# Fitting a nanobody to a strand of RuvC

A phenylalanine on a β-strand of the target sits at the centre of this site, with side chains from the nanobody's CDR3 loop gathered around it. The target is bacterial RuvC, the crossover junction endodeoxyribonuclease that cuts Holliday junctions.

Target sequence: MIILGIDPGLSLTGWGVVEAFSRDKVNPLQYGCIKTMPSVPLIQRLQTINTKLQSVIDKYKPEVASIEELFFFKATKSIAAVGQTRGAIILTASLNKIPLFEYNPKSVKTALTGYGSADKYQMQRIVKTFLRLKEIPKPDDAADALAIAVCHVNTINWNANNNNNASVFLKNKVFKESAKPNLLKKLFSL

Starting nanobody: EVQLVESGGGLVEAGGSLRLSCVASGLTLNSNSNAWFRQVPGQEREFVSHILRGGSYIYYADSVKGRFTISRDNAKNAMYLQMNELKPDDTAVYYCAAVIGVLYGGHDPKYFAFWGQGTQVTVSS

Here is the predicted structure of the unmutated complex.
């Protein structure tokens, strides 16, 4: 399964593509960022995000996309810009008939670490280790996008192969306190 | 542990009504996408209805639109399917399903991580 993770931002949108064969066998395909300058009119910035994201979709043919939910407590001035960017990304996924999964920030952290309180650096280190990368992806937004894609891997039903037996998928795994990639692998095995 | 438990299935005459219930534990239904699916033996699971976080959007399969109504009771952590004007073709095992997070633009069973055991609905002619 090819999964596209997206970290929305008007100035900097992170993206990451992984190929997952099982909960434990996940390969990074590519990652990067879409940059737009504040001096460019908003409509053109959103068009750039759509166009560049379309190129990623055309190249990798992701079967699903994943984004993080807006968290209103963080910053008021960036919420509108992130919301506009998310709208453009949601539309891009819809036009390509790609299902989009939205995860809250706590779910992303819990899926990777077993804790809802991990800091950004801890998350990036786990992504590096889990995907067997040589270094932490730069910029941070690309690492965050990969984390969102890995979150999706940990929430899907690997053993129910299509239409069967999905109820065994995440028995006690999403809400356990595991913080380590190796322990994560064990906890999500059936 | 996440568990989903369906109830309210049974035998009913064509034109009749049933109300299915799904009670969840270990997962807050209102914070996530939840759905009803149905399956006839030897066939793939068929989408019936999908309700998003907070009830913001509700989707129905064309075959049930206008006859079935999905709802939630957040105090009980329960989801319901009110089925009216039942037809013999509605005969199936009905499953409640949930995903962690919110699912946009997809109703494929493979996207849902948690499932109930199913409840039989039989509609006689």
């Amino acid at each position: 399964m090819i999964i596209l993770g997206i970290d929305p931002g008007l100035s900097l949108t992170g993206w990451g593509v992984v190929e997952a064969f099982s909960r434990d066998k996940v390969n990074p395909l590519q990652y990067g960022c879409i940059k737009t300058m504040p001096s460019v009119p908003l409509i053109q910035r959103l068009q750039t995000i759509n166009t560049k994201l379309q190129s990623v979709i055309d190249k990798y043919k992701p079967e699903v996309a994943s984004i993080e939910e807006l968290f209103f407590f963080k910053a008021t001035k960036s919420i509108a810009a992130v919301g506009q960017t998310r709208g453009a990304i949601i539309l891009t996924a819809s036009l390509n008939k790609i299902p989009l999964f939205e995860y809250n920030p706590k779910s992303v952290k819990t899926a990777l670490t077993g804790y809802g309180s991990a800091d950004k650096y801890q998350m990036q280190r786990i992504v590096k280790t889990f995907l067997r990368l040589k270094e932490i992806p730069k910029p941070d937004d690309a690492a965050d996008a990969l984390a969102i894609a890995v979150c999706h891997v940990n929430t899907i039903n690997w053993n129910a192969n299509n239409n069967n037996n999905a109820s065994v998928f995440l028995k006690n795994k999403v809400f356990k306190e595991s913080a380590k990639p190796n322990l994560l692998k064990k906890l999500f095995s059936l | 542990e996440v568990q989903l438990v369906e109830s309210g299935g049974g035998l009913v005459e064509a034109g009749g009504s049933l109300r299915l219930s799904c009670v969840a534990s270990g997962l807050t239904l209102n914070s996530n996408s939840n759905a009803w699916f149905r399956q006839v033996p030897g066939q793939e699971r068929e989408f019936v209805s999908h309700i998003l976080r907070g009830g913001s959007y509700i989707y129905y399969a064309d075959s049930v639109k206008g006859r079935f109504t999905i709802s939630r009771d957040n105090a009980k952590n329960a989801m319901y399917l009110q089925m009216n004007e039942l037809k013999p073709d509605d005969t199936a095992v009905y499953y409640c399903a949930a995903v962690i997070g919110v699912l946009y633009g997809g109703h494929d069973p493979k996207y849902f991580a948690f499932w109930g055991q199913g409840t039989q609905v039989t509609v006689s002619s």

Every structure and every change in binding here comes from computation, and none from measurement. Numbering is sequential along each chain, without an antibody scheme.

That phenylalanine is target F101, and binder V99, L103 and Y111 all rest against it. Binder V102 and Y104 form backbone hydrogen bonds with target E102 and L100, respectively. From CDR2, binder R53 makes salt bridges with target E69 and E102. Each candidate changes the working design, meaning the best binder so far.

## CDR1 and the strand-facing part of CDR3

Problem: True or false: L27I with F112E weakens predicted binding.

Solution: True, and by a wide margin. Beforehand, binder L27 in CDR1 has no steady contact, and F112 in CDR3 only grazes target N157. The candidate cannot be placed reliably on the target, and such sparse contacts do not explain why.

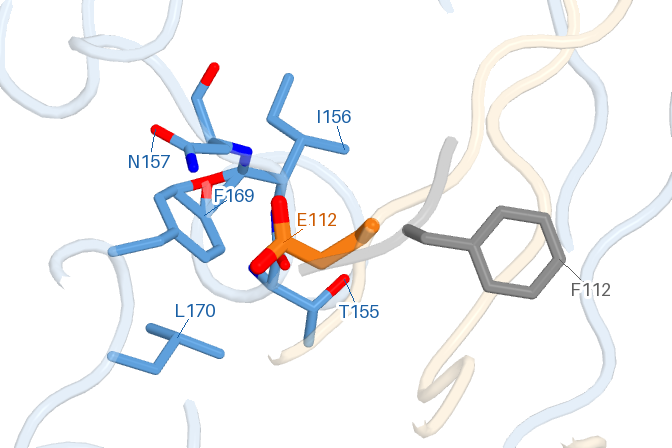
F112E laid onto the earlier pose, with the old side chain gray, the new one orange, and target residues including N157, F169 and L170 blue. These views use one predicted model apiece and draw its polar contacts as dashes; a bond that most other predictions lack is treated as absent in the text.

Problem: Are L103A and G105A likely to reinforce the interaction?

Solution: No, they are predicted to undermine it badly. Binder A103 still meets target F101, and A105 brushes target P99 as the glycine does. The pose shifts, parting binder Y111 from P99 while adding contacts for binder I100 and K110. Alanine may cover F101 too thinly, or the loop may need glycine's flexibility.

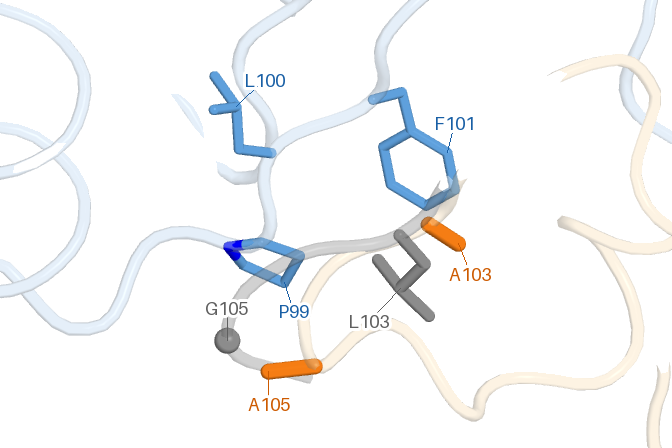
L103A and G105A beside target P99, L100 and F101.

Problem: What is the predicted binding consequence of V102I with P109A?

Solution: Negligible. Binder residue 102 holds target E102 through its backbone, which isoleucine can do as well as valine. Binder residue 109 gives up a faint contact with target N163, and a shift brings binder F114 against target N172. The starting nanobody remains the working design.

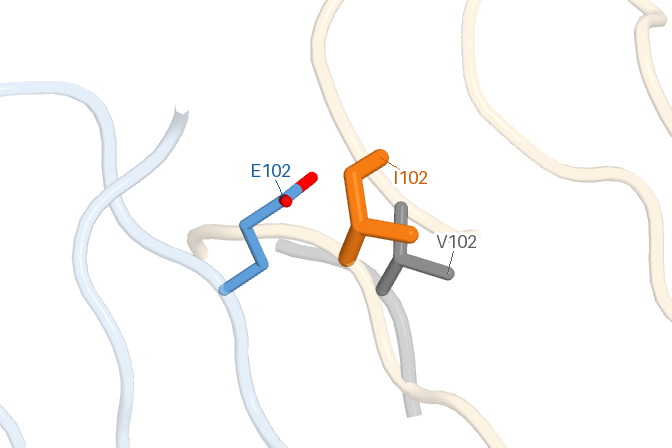
V102I beside target E102.

Problem: Would L103Y with F114I count as affinity maturation?

Solution: Yes, predicted affinity rises, and both changes enter the working design. Binder Y103 spans target P99 as well as F101, plausibly because a broad aromatic ring lies well against proline. Binder I114 meets target F175, whereas F114 has no steady partner. As the pose shifts, binder Y111 trades target P99 for H152. Either change, or both, could supply the gain.

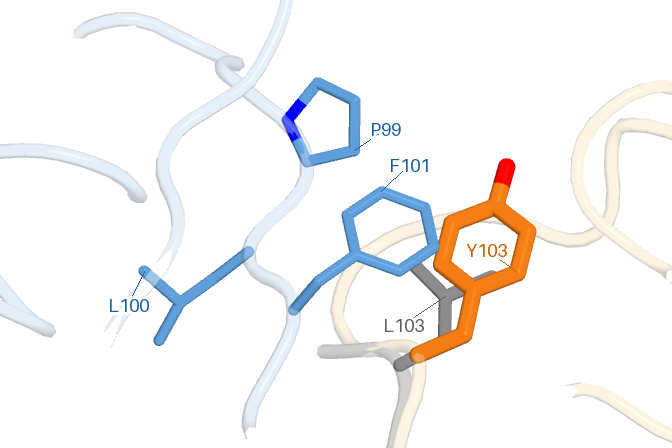
L103Y beside target P99, L100 and F101.

## The ends of CDR3 and the target's helices

Problem: Tell me whether I100P compromises binding.

Solution: Yes, modelled binding is weaker. Binder I100 lies against target T155 and F175; proline keeps T155 and exchanges F175 for L187 and F188. The shifted pose brings binder V2 to target K185 and binder L27 and N32 to F188, but separates binder Y111 from target H152. New contacts need not mean a better design, and proline's constrained backbone may cost more than they return.

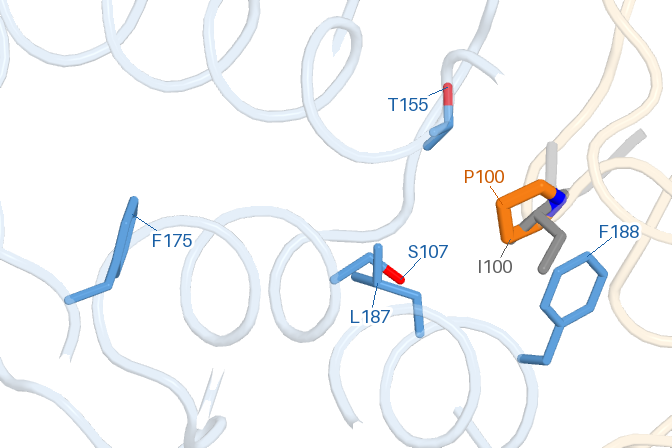
I100P among target T155, F175, L187 and F188.

Problem: True or false: Y111S makes the nanobody a weaker binder.

Solution: True, it is predicted to be far weaker. Binder Y111 nestles among target M1, V64, F101 and H152, and with serine no dependable pose emerges. A small polar side chain presumably cannot cover this largely nonpolar patch.

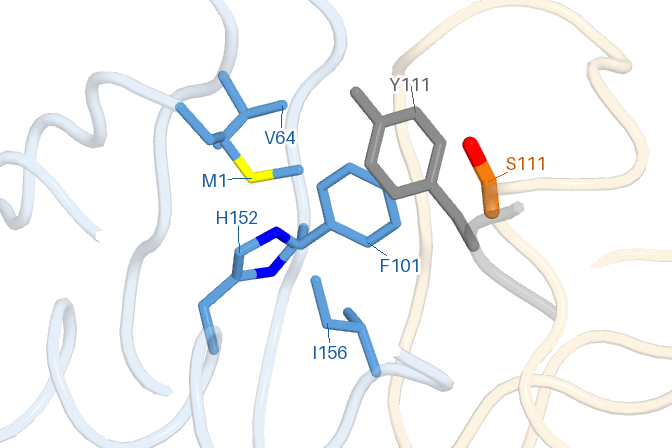
Y111S laid onto the earlier pose, among target M1, V64, F101, H152 and I156.

Problem: Is I114L likely to reinforce the interaction?

Solution: Yes, it is predicted to, and L114 joins the working design. Leucine keeps the contact with target F175 and also reaches F188. The pose shifts so that binder V2 and L27 meet F188 too, with V2 also against target K185. The two side chains are isomers, so shape is the likely reason: leucine branches farther from the backbone and may fit these rings better.

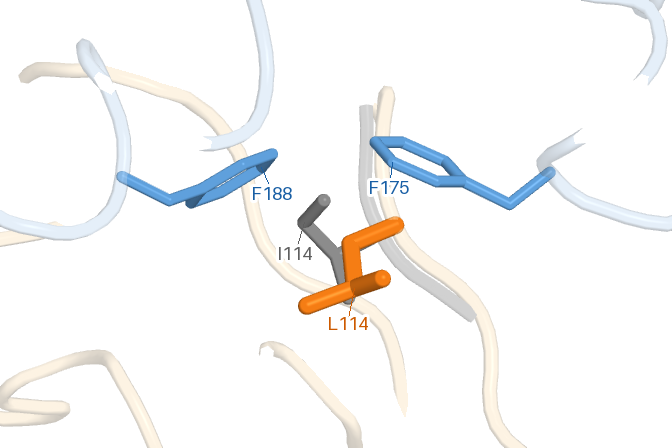
I114L beside target F175 and F188, with the old binder laid onto the new pose.

Problem: Which word describes the predicted effect of P109H with Y111L on binding?

Solution: Decline, and a steep one. Binder P109 has no steady partner, while Y111 now touches target I156 along with M1, V64, F101 and H152. The candidate finds no convincing placement. Given the serine result, losing the ring is the likelier cause, though the histidine may contribute.

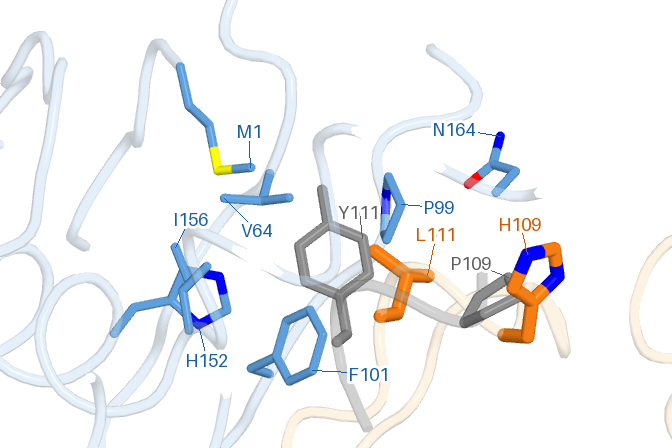
Y111L and P109H with target residues including V64, F101, H152 and N164.

## Along the target's strand

Problem: Would G101R be an affinity-maturing change?

Solution: No, computed affinity erodes sharply. Binder G101 only skims target E102 and Y103. Arginine gains a salt bridge and a backbone hydrogen bond with E102, but in a different pose. An attractive charge pair apparently cannot make up for the arrangement that glycine permits.

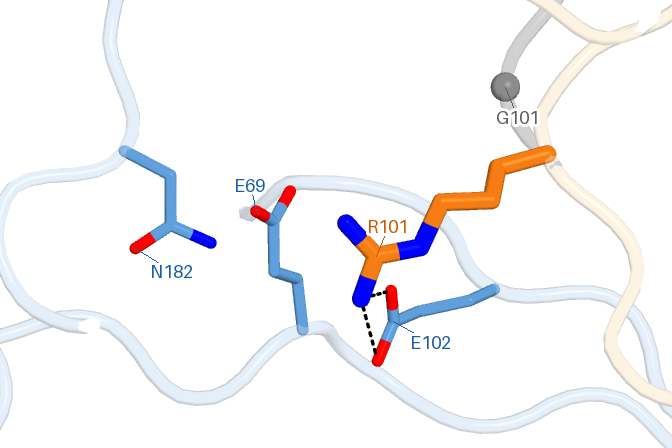
G101R with target E69, E102 and N182, the old binder laid onto the new pose.

Problem: Tell me whether G101A with Y103L compromises binding.

Solution: Yes, severely, according to the prediction. The pose is again different. Binder A101 presses on target E102 and bonds to its backbone. Binder residue 103 leaves target P99 and F101 for I90, L100 and E102, with a backbone bond to L100. Since leucine at 103 is compatible with the starting pose, suspicion falls on the loss of glycine, though this pair does not isolate it.

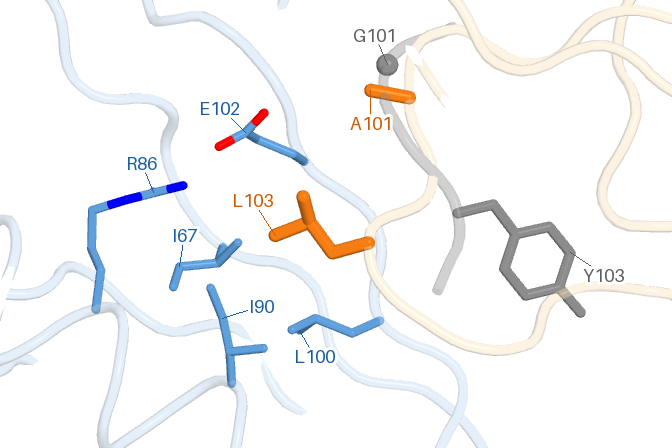
Y103L and G101A near target I90, L100 and E102, the old binder laid onto the new pose.

Problem: True or false: V99Y with P109L weakens binding.

Solution: True, expected binding falls a long way. In the working design, binder V99 sits against target F101 and P109 has no lasting contact; the candidate has no trustworthy pose. Tyrosine may be too bulky for valine's place, or proline may help shape the loop.

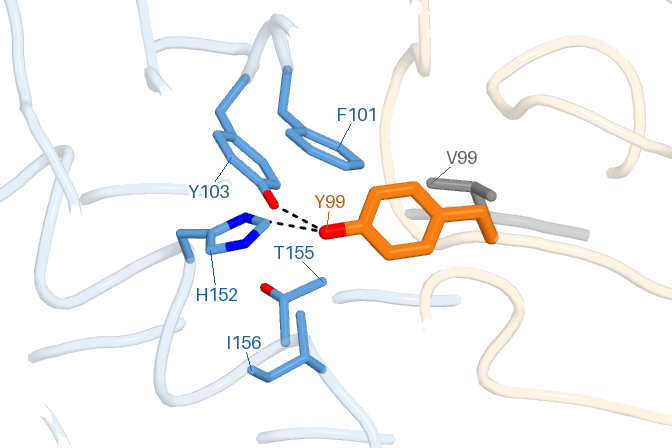
V99Y among target F101, Y103, H152, T155 and I156.

Problem: Should we expect L27W with Y104F to reinforce the interaction?

Solution: No, the prediction is much worse. In a shifted pose, binder W27 still meets target F188, and binder F104 keeps the packing and backbone bond with target L100. Lacking a hydroxyl, however, F104 merely leans on target E102, where tyrosine makes a hydrogen bond. That loss or tryptophan's bulk could be responsible.

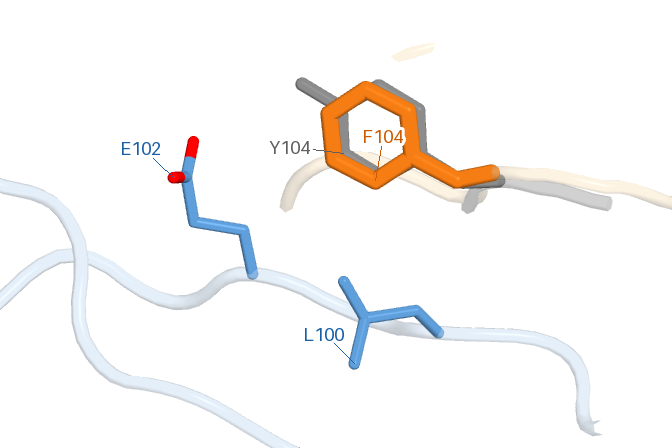
Y104F beside target L100 and E102.

Problem: Sum up the predicted binding effect of L27R with Y103F.

Solution: Decline, a large one. Binder L27 rests on target F188 and binder Y103 on target P99 and F101, but the candidate cannot be positioned with confidence. Arginine puts a charge at a nonpolar contact, while phenylalanine keeps the ring and drops the hydroxyl. Their effects cannot be separated here.

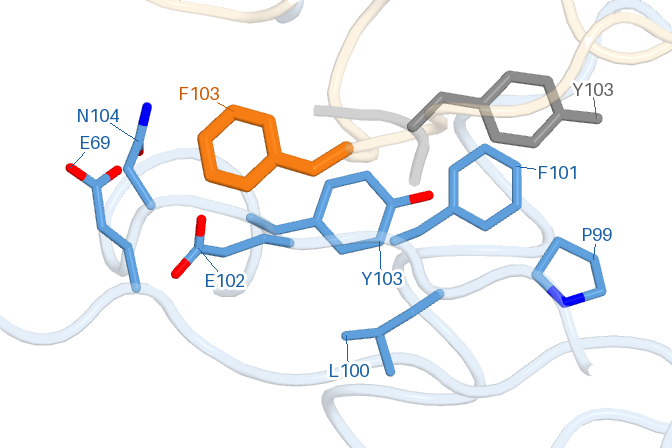
Y103F laid onto the earlier pose, near target P99, L100, F101 and E102.

## CDR2 and the acidic patch

Problem: Does R53K qualify as affinity maturation?

Solution: No, predicted affinity stays about level. Binder R53 forms salt bridges with target E69 and E102, whereas lysine keeps only the packing and bridge with E69. The bridge to E102 therefore seems dispensable. The working design retains arginine.

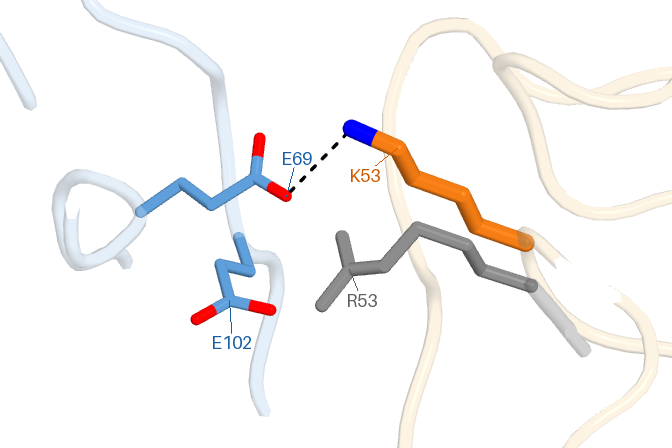
R53K beside target E69 and E102.

## The nonpolar surfaces under CDR3

Problem: Tell me whether Y111N compromises binding.

Solution: Yes, modelled binding suffers greatly. Without the binder's ring among target M1, V64, F101, H152 and I156, no reliable pose appears. Asparagine, like serine, can form hydrogen bonds, but this patch probably needs tyrosine's broad face.

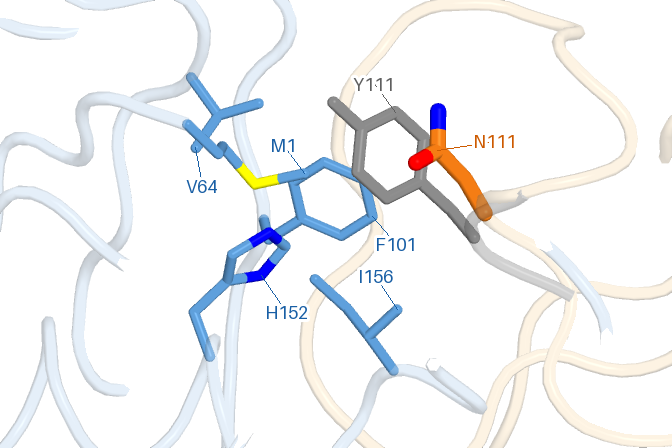
Y111N laid onto the earlier pose, among target M1, V64, F101, H152 and I156.

Problem: True or false: I100R with Y103L gives a weaker binder.

Solution: True, a far weaker one in the prediction. Binder I100 by now lies against target T155, L187 and F188, while arginine meets F175 instead. Binder L103 keeps target F101 but loses P99, which binder Y111 picks up. The shift also pulls binder V2 and L27 off target F188, and V2 off K185. A charge may suit this nonpolar surface poorly, though the lost ring at 103 could matter too.

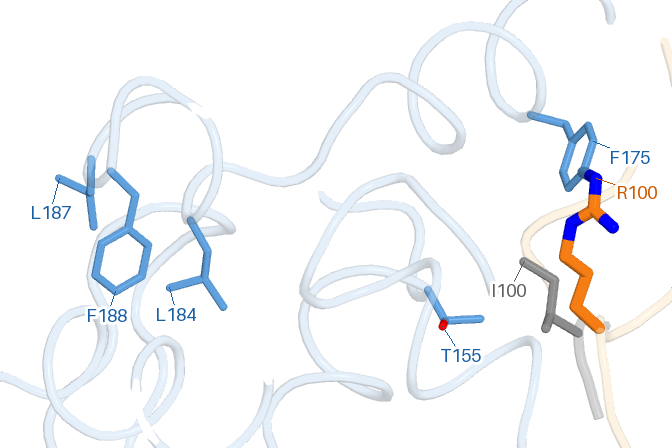
I100R among target T155, F175, L184, L187 and F188.

## The whole interface

The best design carries L103Y and F114L, the latter reached by way of isoleucine. Its modelled interface is confident, and its predicted binding is far better than that of the start.

Final sequence: EVQLVESGGGLVEAGGSLRLSCVASGLTLNSNSNAWFRQVPGQEREFVSHILRGGSYIYYADSVKGRFTISRDNAKNAMYLQMNELKPDDTAVYYCAAVIGVYYGGHDPKYFALWGQGTQVTVSS

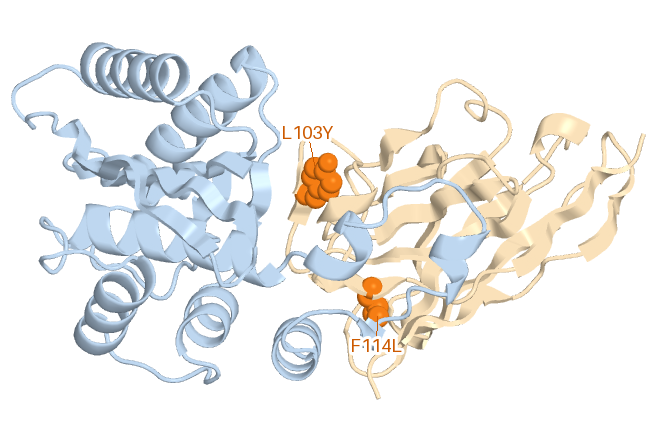
The final complex, with the target pale blue, the binder pale orange, and the side chains from L103Y and F114L as orange spheres.

Along the strand, the predictions favor backbone pairing by binder residues 102 and 104, with target F101 enclosed by a compact V99 and aromatic Y103 and Y111. The evidence is strongest for Y111, where small polar replacements are very costly on their own. Binder position 101 favors glycine, while 102 appears to accept valine or isoleucine. Tyrosine at 104 offers target E102 a hydrogen bond, although its value is not tested alone.

On the helices, the predictions favor aliphatic side chains around target F175 and F188: leucine over isoleucine at binder 114 and isoleucine at 100, supported by V2 and L27. Opposite target E69, either arginine or lysine serves at binder 53.

They disfavor shrinking binder Y111, replacing G101 and putting proline at 100. Paired changes also suggest, less firmly, avoiding charge at 27 or 100, extra bulk at 27 or 99, and a small side chain at 103.